Client: The target is a Nudix hydrolase domain-containing protein from Falseniella ignava.

Target sequence: MMNIKEAAKVAIEQVKEQDYPWVDQAQLMAMAEQIEQLSAESLIDRSTKLHFTASAFVCQHGRAFFIEHPYLHRLLLPAGHVEVGETFEEAARREFHEETGYRLNPSISGQLIDINQHSIPANPAKAEGVHHHIDFRFLFSWNGETSKDSAELVVHRLTVEQAPEEFRPYYRFDQYDAK

Starting nanobody, numbered sequentially along the chain: QVQLQESGGGLVQAGGSLTLSCAVSGLTFSNYVMGWFRQAPGKEREFVAAISASGRSTYYTDSVKGRFTISRDNAKNTVFLQMNSLKPEDTAVYYCAAAHVNMIVNIVQGSSNLYWGQGTQVTVSS

This is the structural model for those sequences.
Amino acid sequence: MMNIKEAAKVAIEQVKEQDYPWVDQAQLMAMAEQIEQLSAESLIDRSTKLHFTASAFVCQHGRAFFIEHPYLHRLLLPAGHVEVGETFEEAARREFHEETGYRLNPSISGQLIDINQHSIPANPAKAEGVHHHIDFRFLFSWNGETSKDSAELVVHRLTVEQAPEEFRPYYRFDQYDAK
Amino acid sequence: QVQLQESGGGLVQAGGSLTLSCAVSGLTFSNYVMGWFRQAPGKEREFVAAISASGRSTYYTDSVKGRFTISRDNAKNTVFLQMNSLKPEDTAVYYCAAAHVNMIVNIVQGSSNLYWGQGTQVTVSS
């Protein structure tokens, strides 16, 4: 496979070409420039000021999975850091399972629907300064499997009205992703 | 059922050229990203090239840039790999792969949930 830095540039081109209405094209291009300036190793090193995360948007019957972030105290998508040797999709799948306890269908690939950058405030409990994540956001089908492992985090199943505003546009995929 | 069938492999001298083809049936070809992968003996399968569903965007692994060209003909449901300036290290079984249009990053990262062809052998003699 391509190294993670080259794969990130491909992902940015894919999202640019999809031209989803929630994507800011100028910010997407700025992220491509930032990635170009950094090594692949630094982009998957969580101690650096800018590194990669991946998240999962998983919706069924109008309700999507969110977690309570343990120190940001916000409702966010299940997400986490991209690890050495992982694809972006694999990281999103792994974090969804770890944080919610549910498994996604391994036979169906996730669809990349957004790339976003956000600032993470300092966390003295983890000895972390202010840093930034470039977050690769994947849509996954969930078939309502009842098998559940232990969840690491508090999980909510939110309607579009209950969801944080940032994530509400993704709900259109619940009804229209097959068309 | 989806079928991907590669052709055009063979033996060629270093510095030579070869064109691979992959005929695709059982899917709406214009909705699919197409890619080429290769696997040398004792090595993992690696990404070679990919082309968007429209054909407007192409991607290559570094070792083949400038030597290989991926193209597609949506009227014939066929993807091509033109291989020029071949080197002995290009020797491998070459596989055609298909993924839905929204999954080009999955192709370049080598995700396992693709449609695959059977492979065609390319041997480059020194």

Consultant: All structures and effects here are computed, not measured, with each effect resting on a prediction model's score for the interface.

Client: What does Y59F in CDR2 do?

Consultant: It ranks about level with the starting design. Binder Y59 rests against target V10, and phenylalanine keeps that contact while also touching target E13. Elsewhere, binder N113 gains a hydrogen bond to target S109. The ring appears to matter more than its hydroxyl. The starting design remains our template, the best so far.

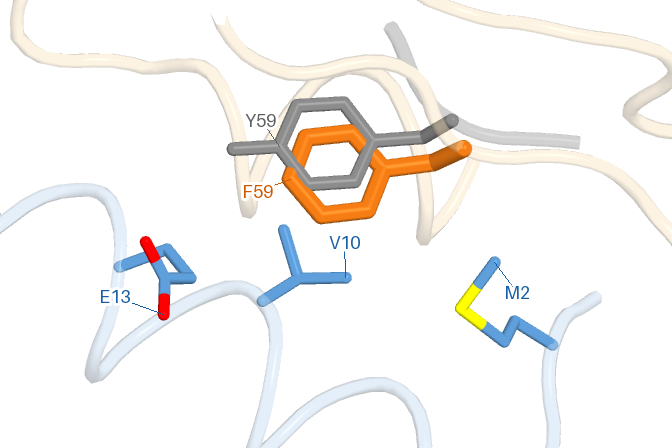
Y59F, with the old side chain in gray, the new one in orange, and target M2, V10 and E13 in blue. Each close-up shows one of several predicted models, with close polar atoms joined by dashes; the text goes by what most predictions agree on, which may be fewer bonds.

Client: What about N113S in CDR3?

Consultant: That swap is predicted to weaken binding sharply. Binder N113 hydrogen-bonds to the backbone of target P106 and lies against S107 in the same loop. The variant has no reliable placement on the target, but serine may be too short to reach that backbone.

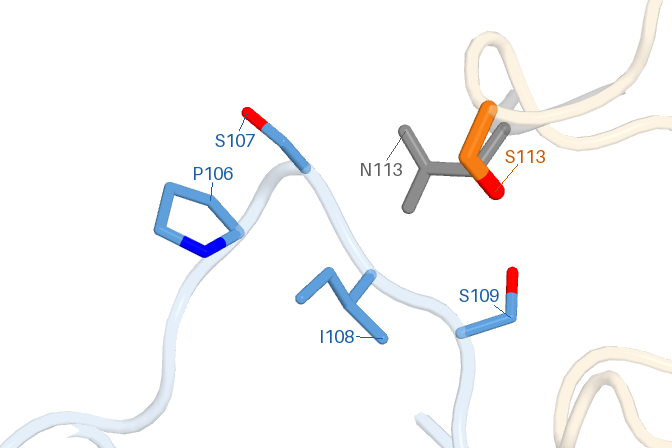
N113S, laid onto the template's pose, near target P106, S107, I108 and S109.

Client: How does V108I, also in CDR3, fare?

Consultant: It ranks far lower. Binder V108 makes nonpolar contact with target M2 and V10. Isoleucine is only one carbon larger, yet the model cannot settle on a complex, which suggests there is little spare room here.

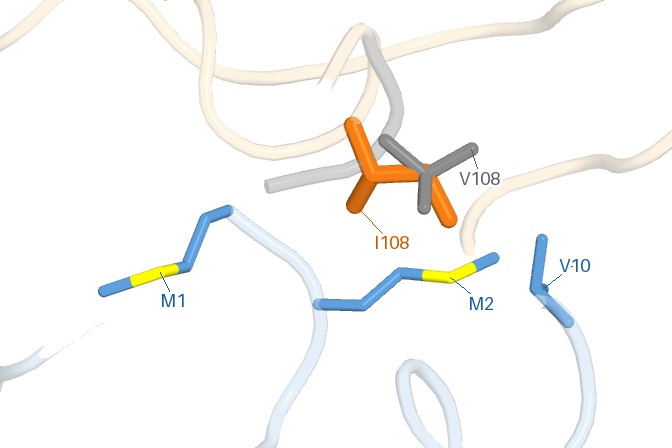
V108I, overlaid on the template's pose, with target M1, M2 and V10.

Client: And N102W in the same loop?

Consultant: It is computed to be strongly unfavorable. Binder N102 hydrogen-bonds to target Q18, touches target Q111, and uses its backbone to bond with target Q14. With tryptophan, the binding geometry becomes uncertain. A bulky ring probably cannot stand in for a small amide among these glutamines.

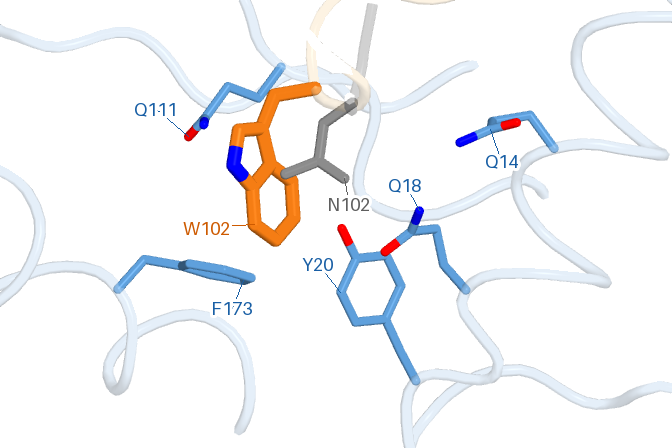
N102W with target Q14, Q18, Y20, Q111 and F173.

Client: Back at position 113, what happens with N113D?

Consultant: This variant is far inferior by the score, and its pose is unresolved. Aspartate is about the size of asparagine but cannot donate a hydrogen bond, as a partner of the target P106 backbone carbonyl must. Taken with serine, this suggests the position needs both reach and a donor.

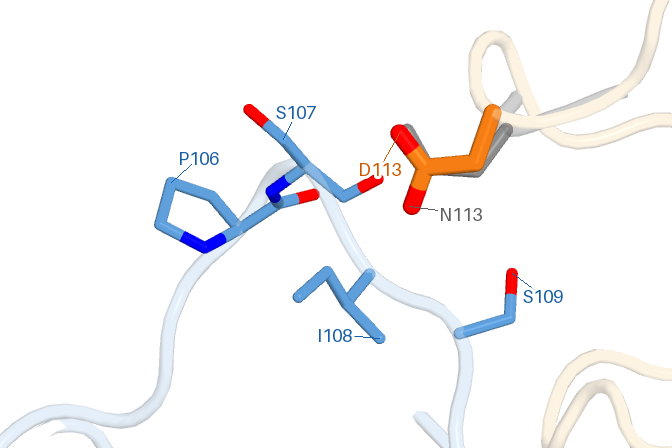
N113D, placed on the template's pose, beside target P106, S107, I108 and S109.

Client: What is the effect of S111F in CDR3?

Consultant: The variant is predicted to bind much more weakly. Binder S111 only grazes target E89, and phenylalanine leaves no dependable pose to inspect. A large nonpolar ring may crowd this acidic spot or disturb the shape of the binder's loop.

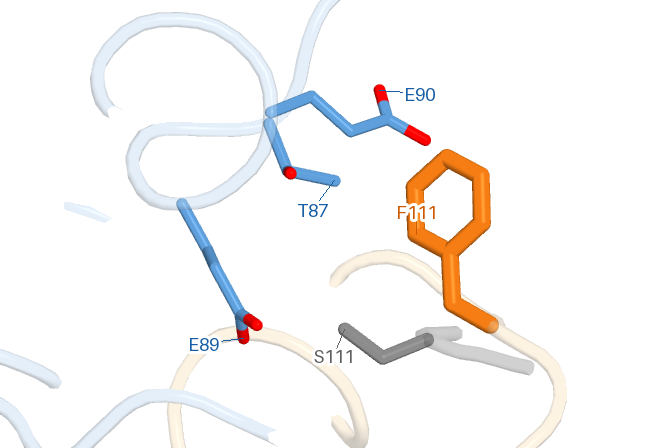
S111F near target T87, E89 and E90.

Client: How about V105S in CDR3?

Consultant: It ranks much lower than the template. Binder V105 sits against a hydrophobic patch formed by target A11, F88 and L112, while its backbone bonds to target Q14. The variant cannot be placed with confidence. Serine, being smaller and polar, presumably leaves that patch poorly filled.

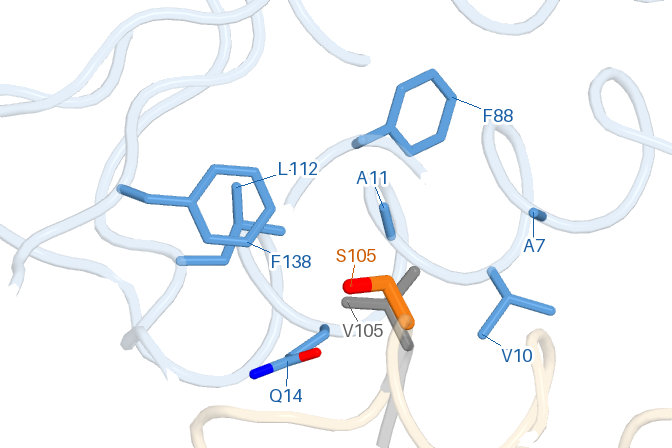
V105S among target A7, V10, A11, Q14, F88, L112 and F138.

Client: Returning to CDR2, what does Y59H give?

Consultant: A large loss of binding strength is predicted, with no trustworthy pose. Tyrosine and phenylalanine both cover target V10 and rank alike, so the smaller, more polar histidine ring is probably a poor partner for that nonpolar side chain.

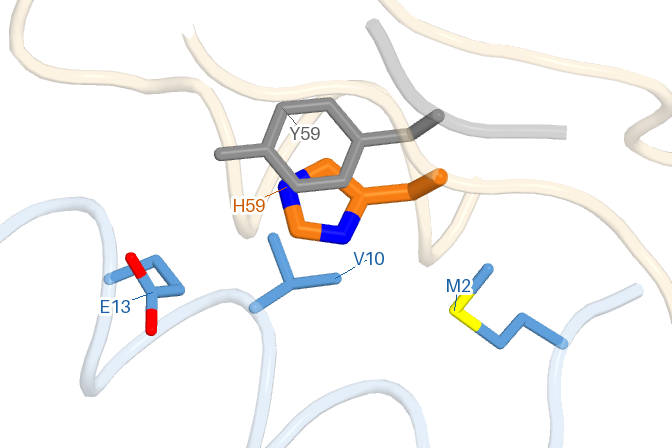
Y59H with target M2, V10 and E13.

Client: What about S111T?

Consultant: It too is far inferior by the score. Threonine keeps the hydroxyl and adds just a methyl group, yet no clear pose emerges. The faint contact of binder S111 with target E89 doesn't explain this. Since phenylalanine also ranks far lower, the loop may need a small residue here.

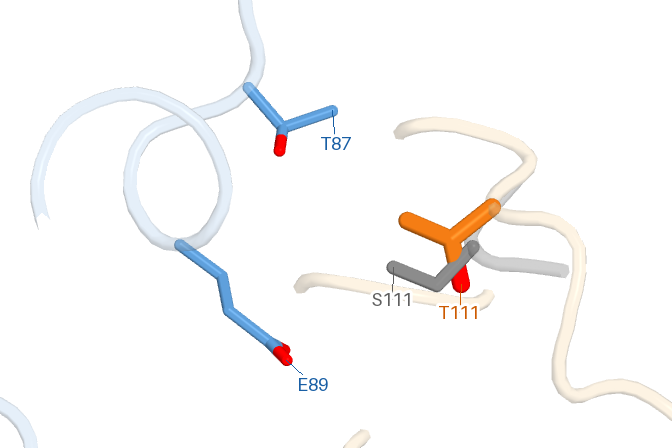
S111T beside target T87 and E89.

Client: And S57T in CDR2?

Consultant: It is computed to be unfavorable, though less severely. In the template, binder S57 hydrogen-bonds to target E17, on a helix. Threonine could make the same bond in principle, but its branch may hinder the geometry. The variant's pose is too uncertain to tell.

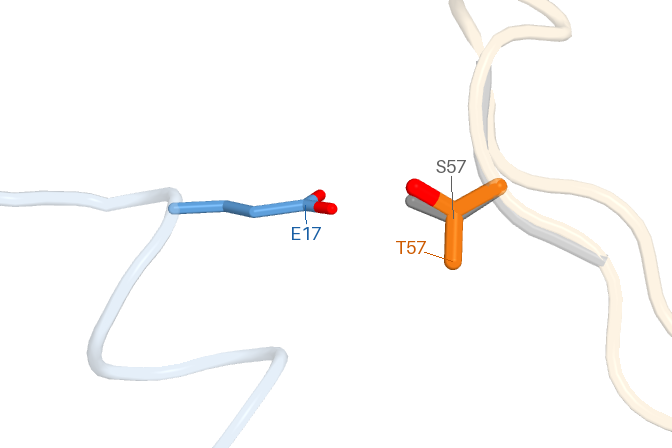
S57T, superimposed on the template's pose, near target E17.

Client: What does S52T, in the same loop, do?

Consultant: It is predicted to strengthen binding greatly. Neither serine nor threonine at binder position 52 touches the target consistently, but V105 in CDR3 gains a contact with target F138, extending its hydrophobic patch. The effect looks indirect, perhaps through better support of the binding loops. S52T is carried forward in the new template.

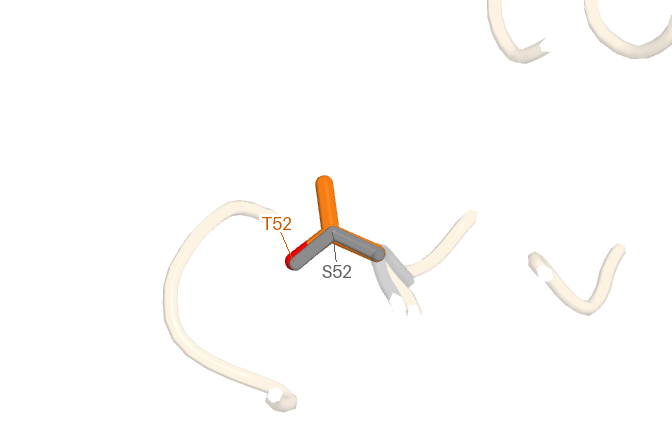
S52T, with no target residue close enough to be drawn.

Client: On that template, how does S57N fare?

Consultant: It ranks lower. Serine's hydrogen bond to target E17 gives way to a glancing contact from asparagine, and binder V105 loses touch with target F88 and F138. As with threonine, a larger side chain seems to fit less well here. The template keeps serine.

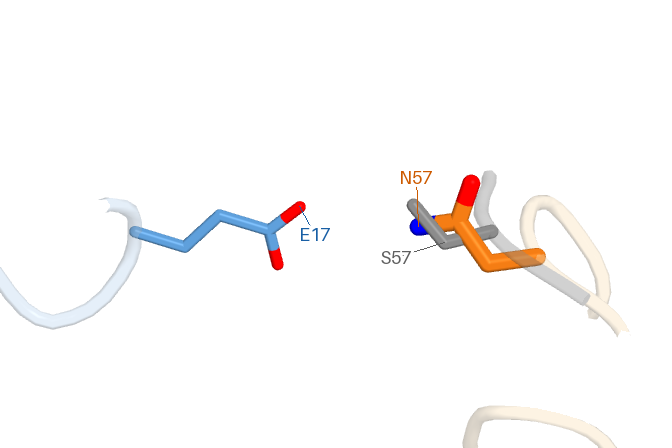
S57N next to target E17.

Client: What about H100G in CDR3?

Consultant: This variant is predicted to bind more tightly. Neither residue has a lasting contact with the target, and the variant actually loses the bond from binder S57 to target E17 and the contact of binder V105 with target F138. The contacts therefore don't explain the gain, although glycine may let CDR3 adopt a less strained shape. H100G joins S52T in the template.

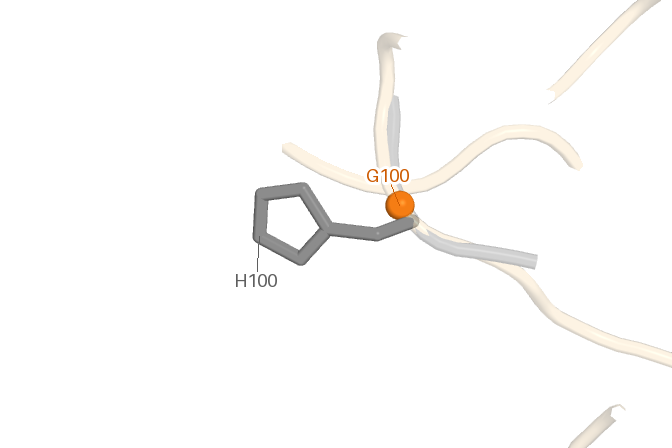
H100G, with no target residue near enough to show.

Client: And S112P, further along CDR3?

Consultant: It is essentially neutral by the score. Binder position 112 has no regular contact with the target as either serine or proline. The loop apparently tolerates proline's restricted backbone without benefiting from it, so the template is unchanged.

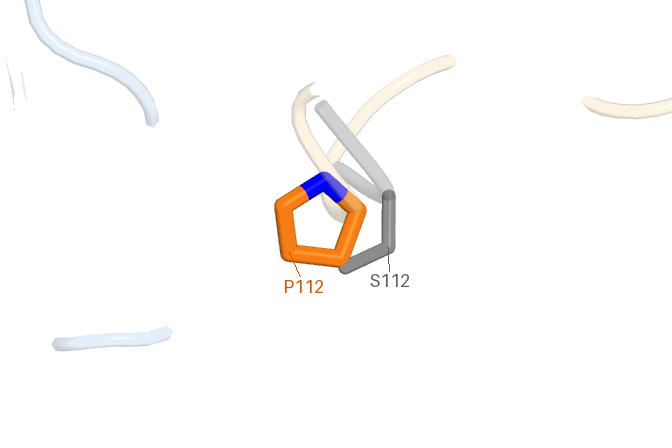
S112P, with no target residue within drawing range.

Client: What happens with M103S in CDR3?

Consultant: It is computed to be highly unfavorable. Binder M103 lies against target S109, whereas serine merely brushes target Q14 and G110. Binder N106 also loses its hydrogen bond to target E89. A long side chain may help seat this stretch of CDR3 on the target's loop.

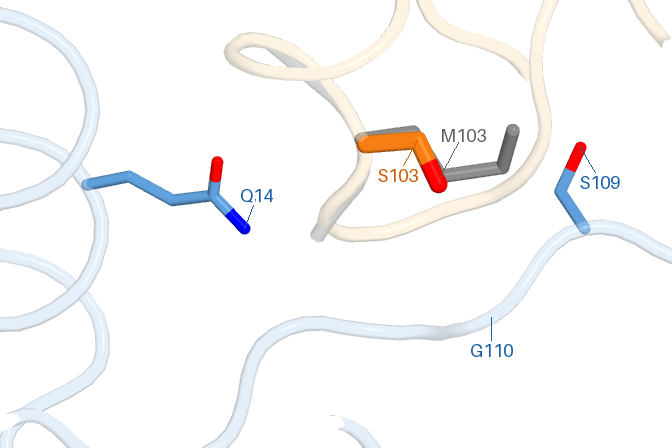
M103S with target Q14, S109 and G110.

Client: And M103Y?

Consultant: It ranks about the same as the template. Tyrosine keeps the contact with target S109, extends to target G110 and Q111, and hydrogen-bonds to target Y176. Binder V105 regains target F138, while binder N102 no longer presses against target Q18. Bulk seems to suit this position, but the added contacts bring no net gain, so methionine stays.

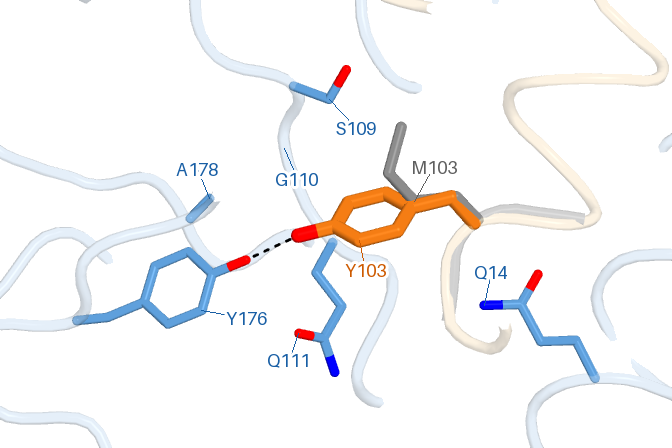
M103Y among target Q14, S109, G110, Q111, Y176 and A178.

Client: Which design is best overall?

Consultant: The one with S52T/H100G, which ranks far higher than the start and has a confidently predicted interface.

Its sequence is: QVQLQESGGGLVQAGGSLTLSCAVSGLTFSNYVMGWFRQAPGKEREFVAAITASGRSTYYTDSVKGRFTISRDNAKNTVFLQMNSLKPEDTAVYYCAAAGVNMIVNIVQGSSNLYWGQGTQVTVSS

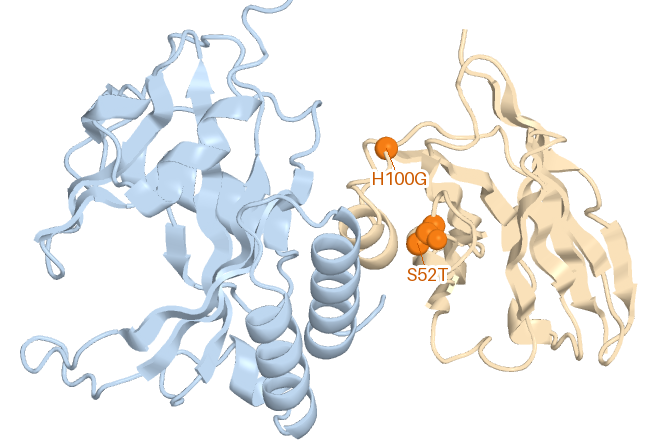
The whole final complex, with the target pale blue, the binder pale orange, and the positions changed from the start as orange spheres.

Client: So what does this target want from a binder?

Consultant: The predictions favor a CDR3 that lays compact hydrophobic side chains along the target's N-terminal helix. Binder V105 covers target A11, F88 and L112, binder V108 meets target M2 and V10, and binder I104 rests on target V10 and Q14. From CDR2, position 59 adds a tyrosine or phenylalanine ring over target V10.

Around that core, they favor well-placed polar groups. Target Q14 bonds to the backbone of binder N102, I104 and V105. In the final design, binder N102 also bonds to target Q18 and Y20, binder N106 to target E89 and the G110 backbone, and binder Q109 and N113 to the backbones of target F88 and P106, respectively. I104, N106 and Q109 are never swapped, so their roles are inferred from contacts alone. Binder position 103 does best with a large side chain, methionine or tyrosine, and positions 57 and 111 with serine.

The predictions argue against enlarging binder positions 57, 102, 108 or 111, putting serine at 103 or 105, using histidine at 59, or giving up the amide at 113. Even conservative swaps can be costly at the interface. The predicted gains come from threonine at 52 and glycine at 100, neither in steady contact with the target, which favors keeping the contact residues and tuning those that may shape the loops.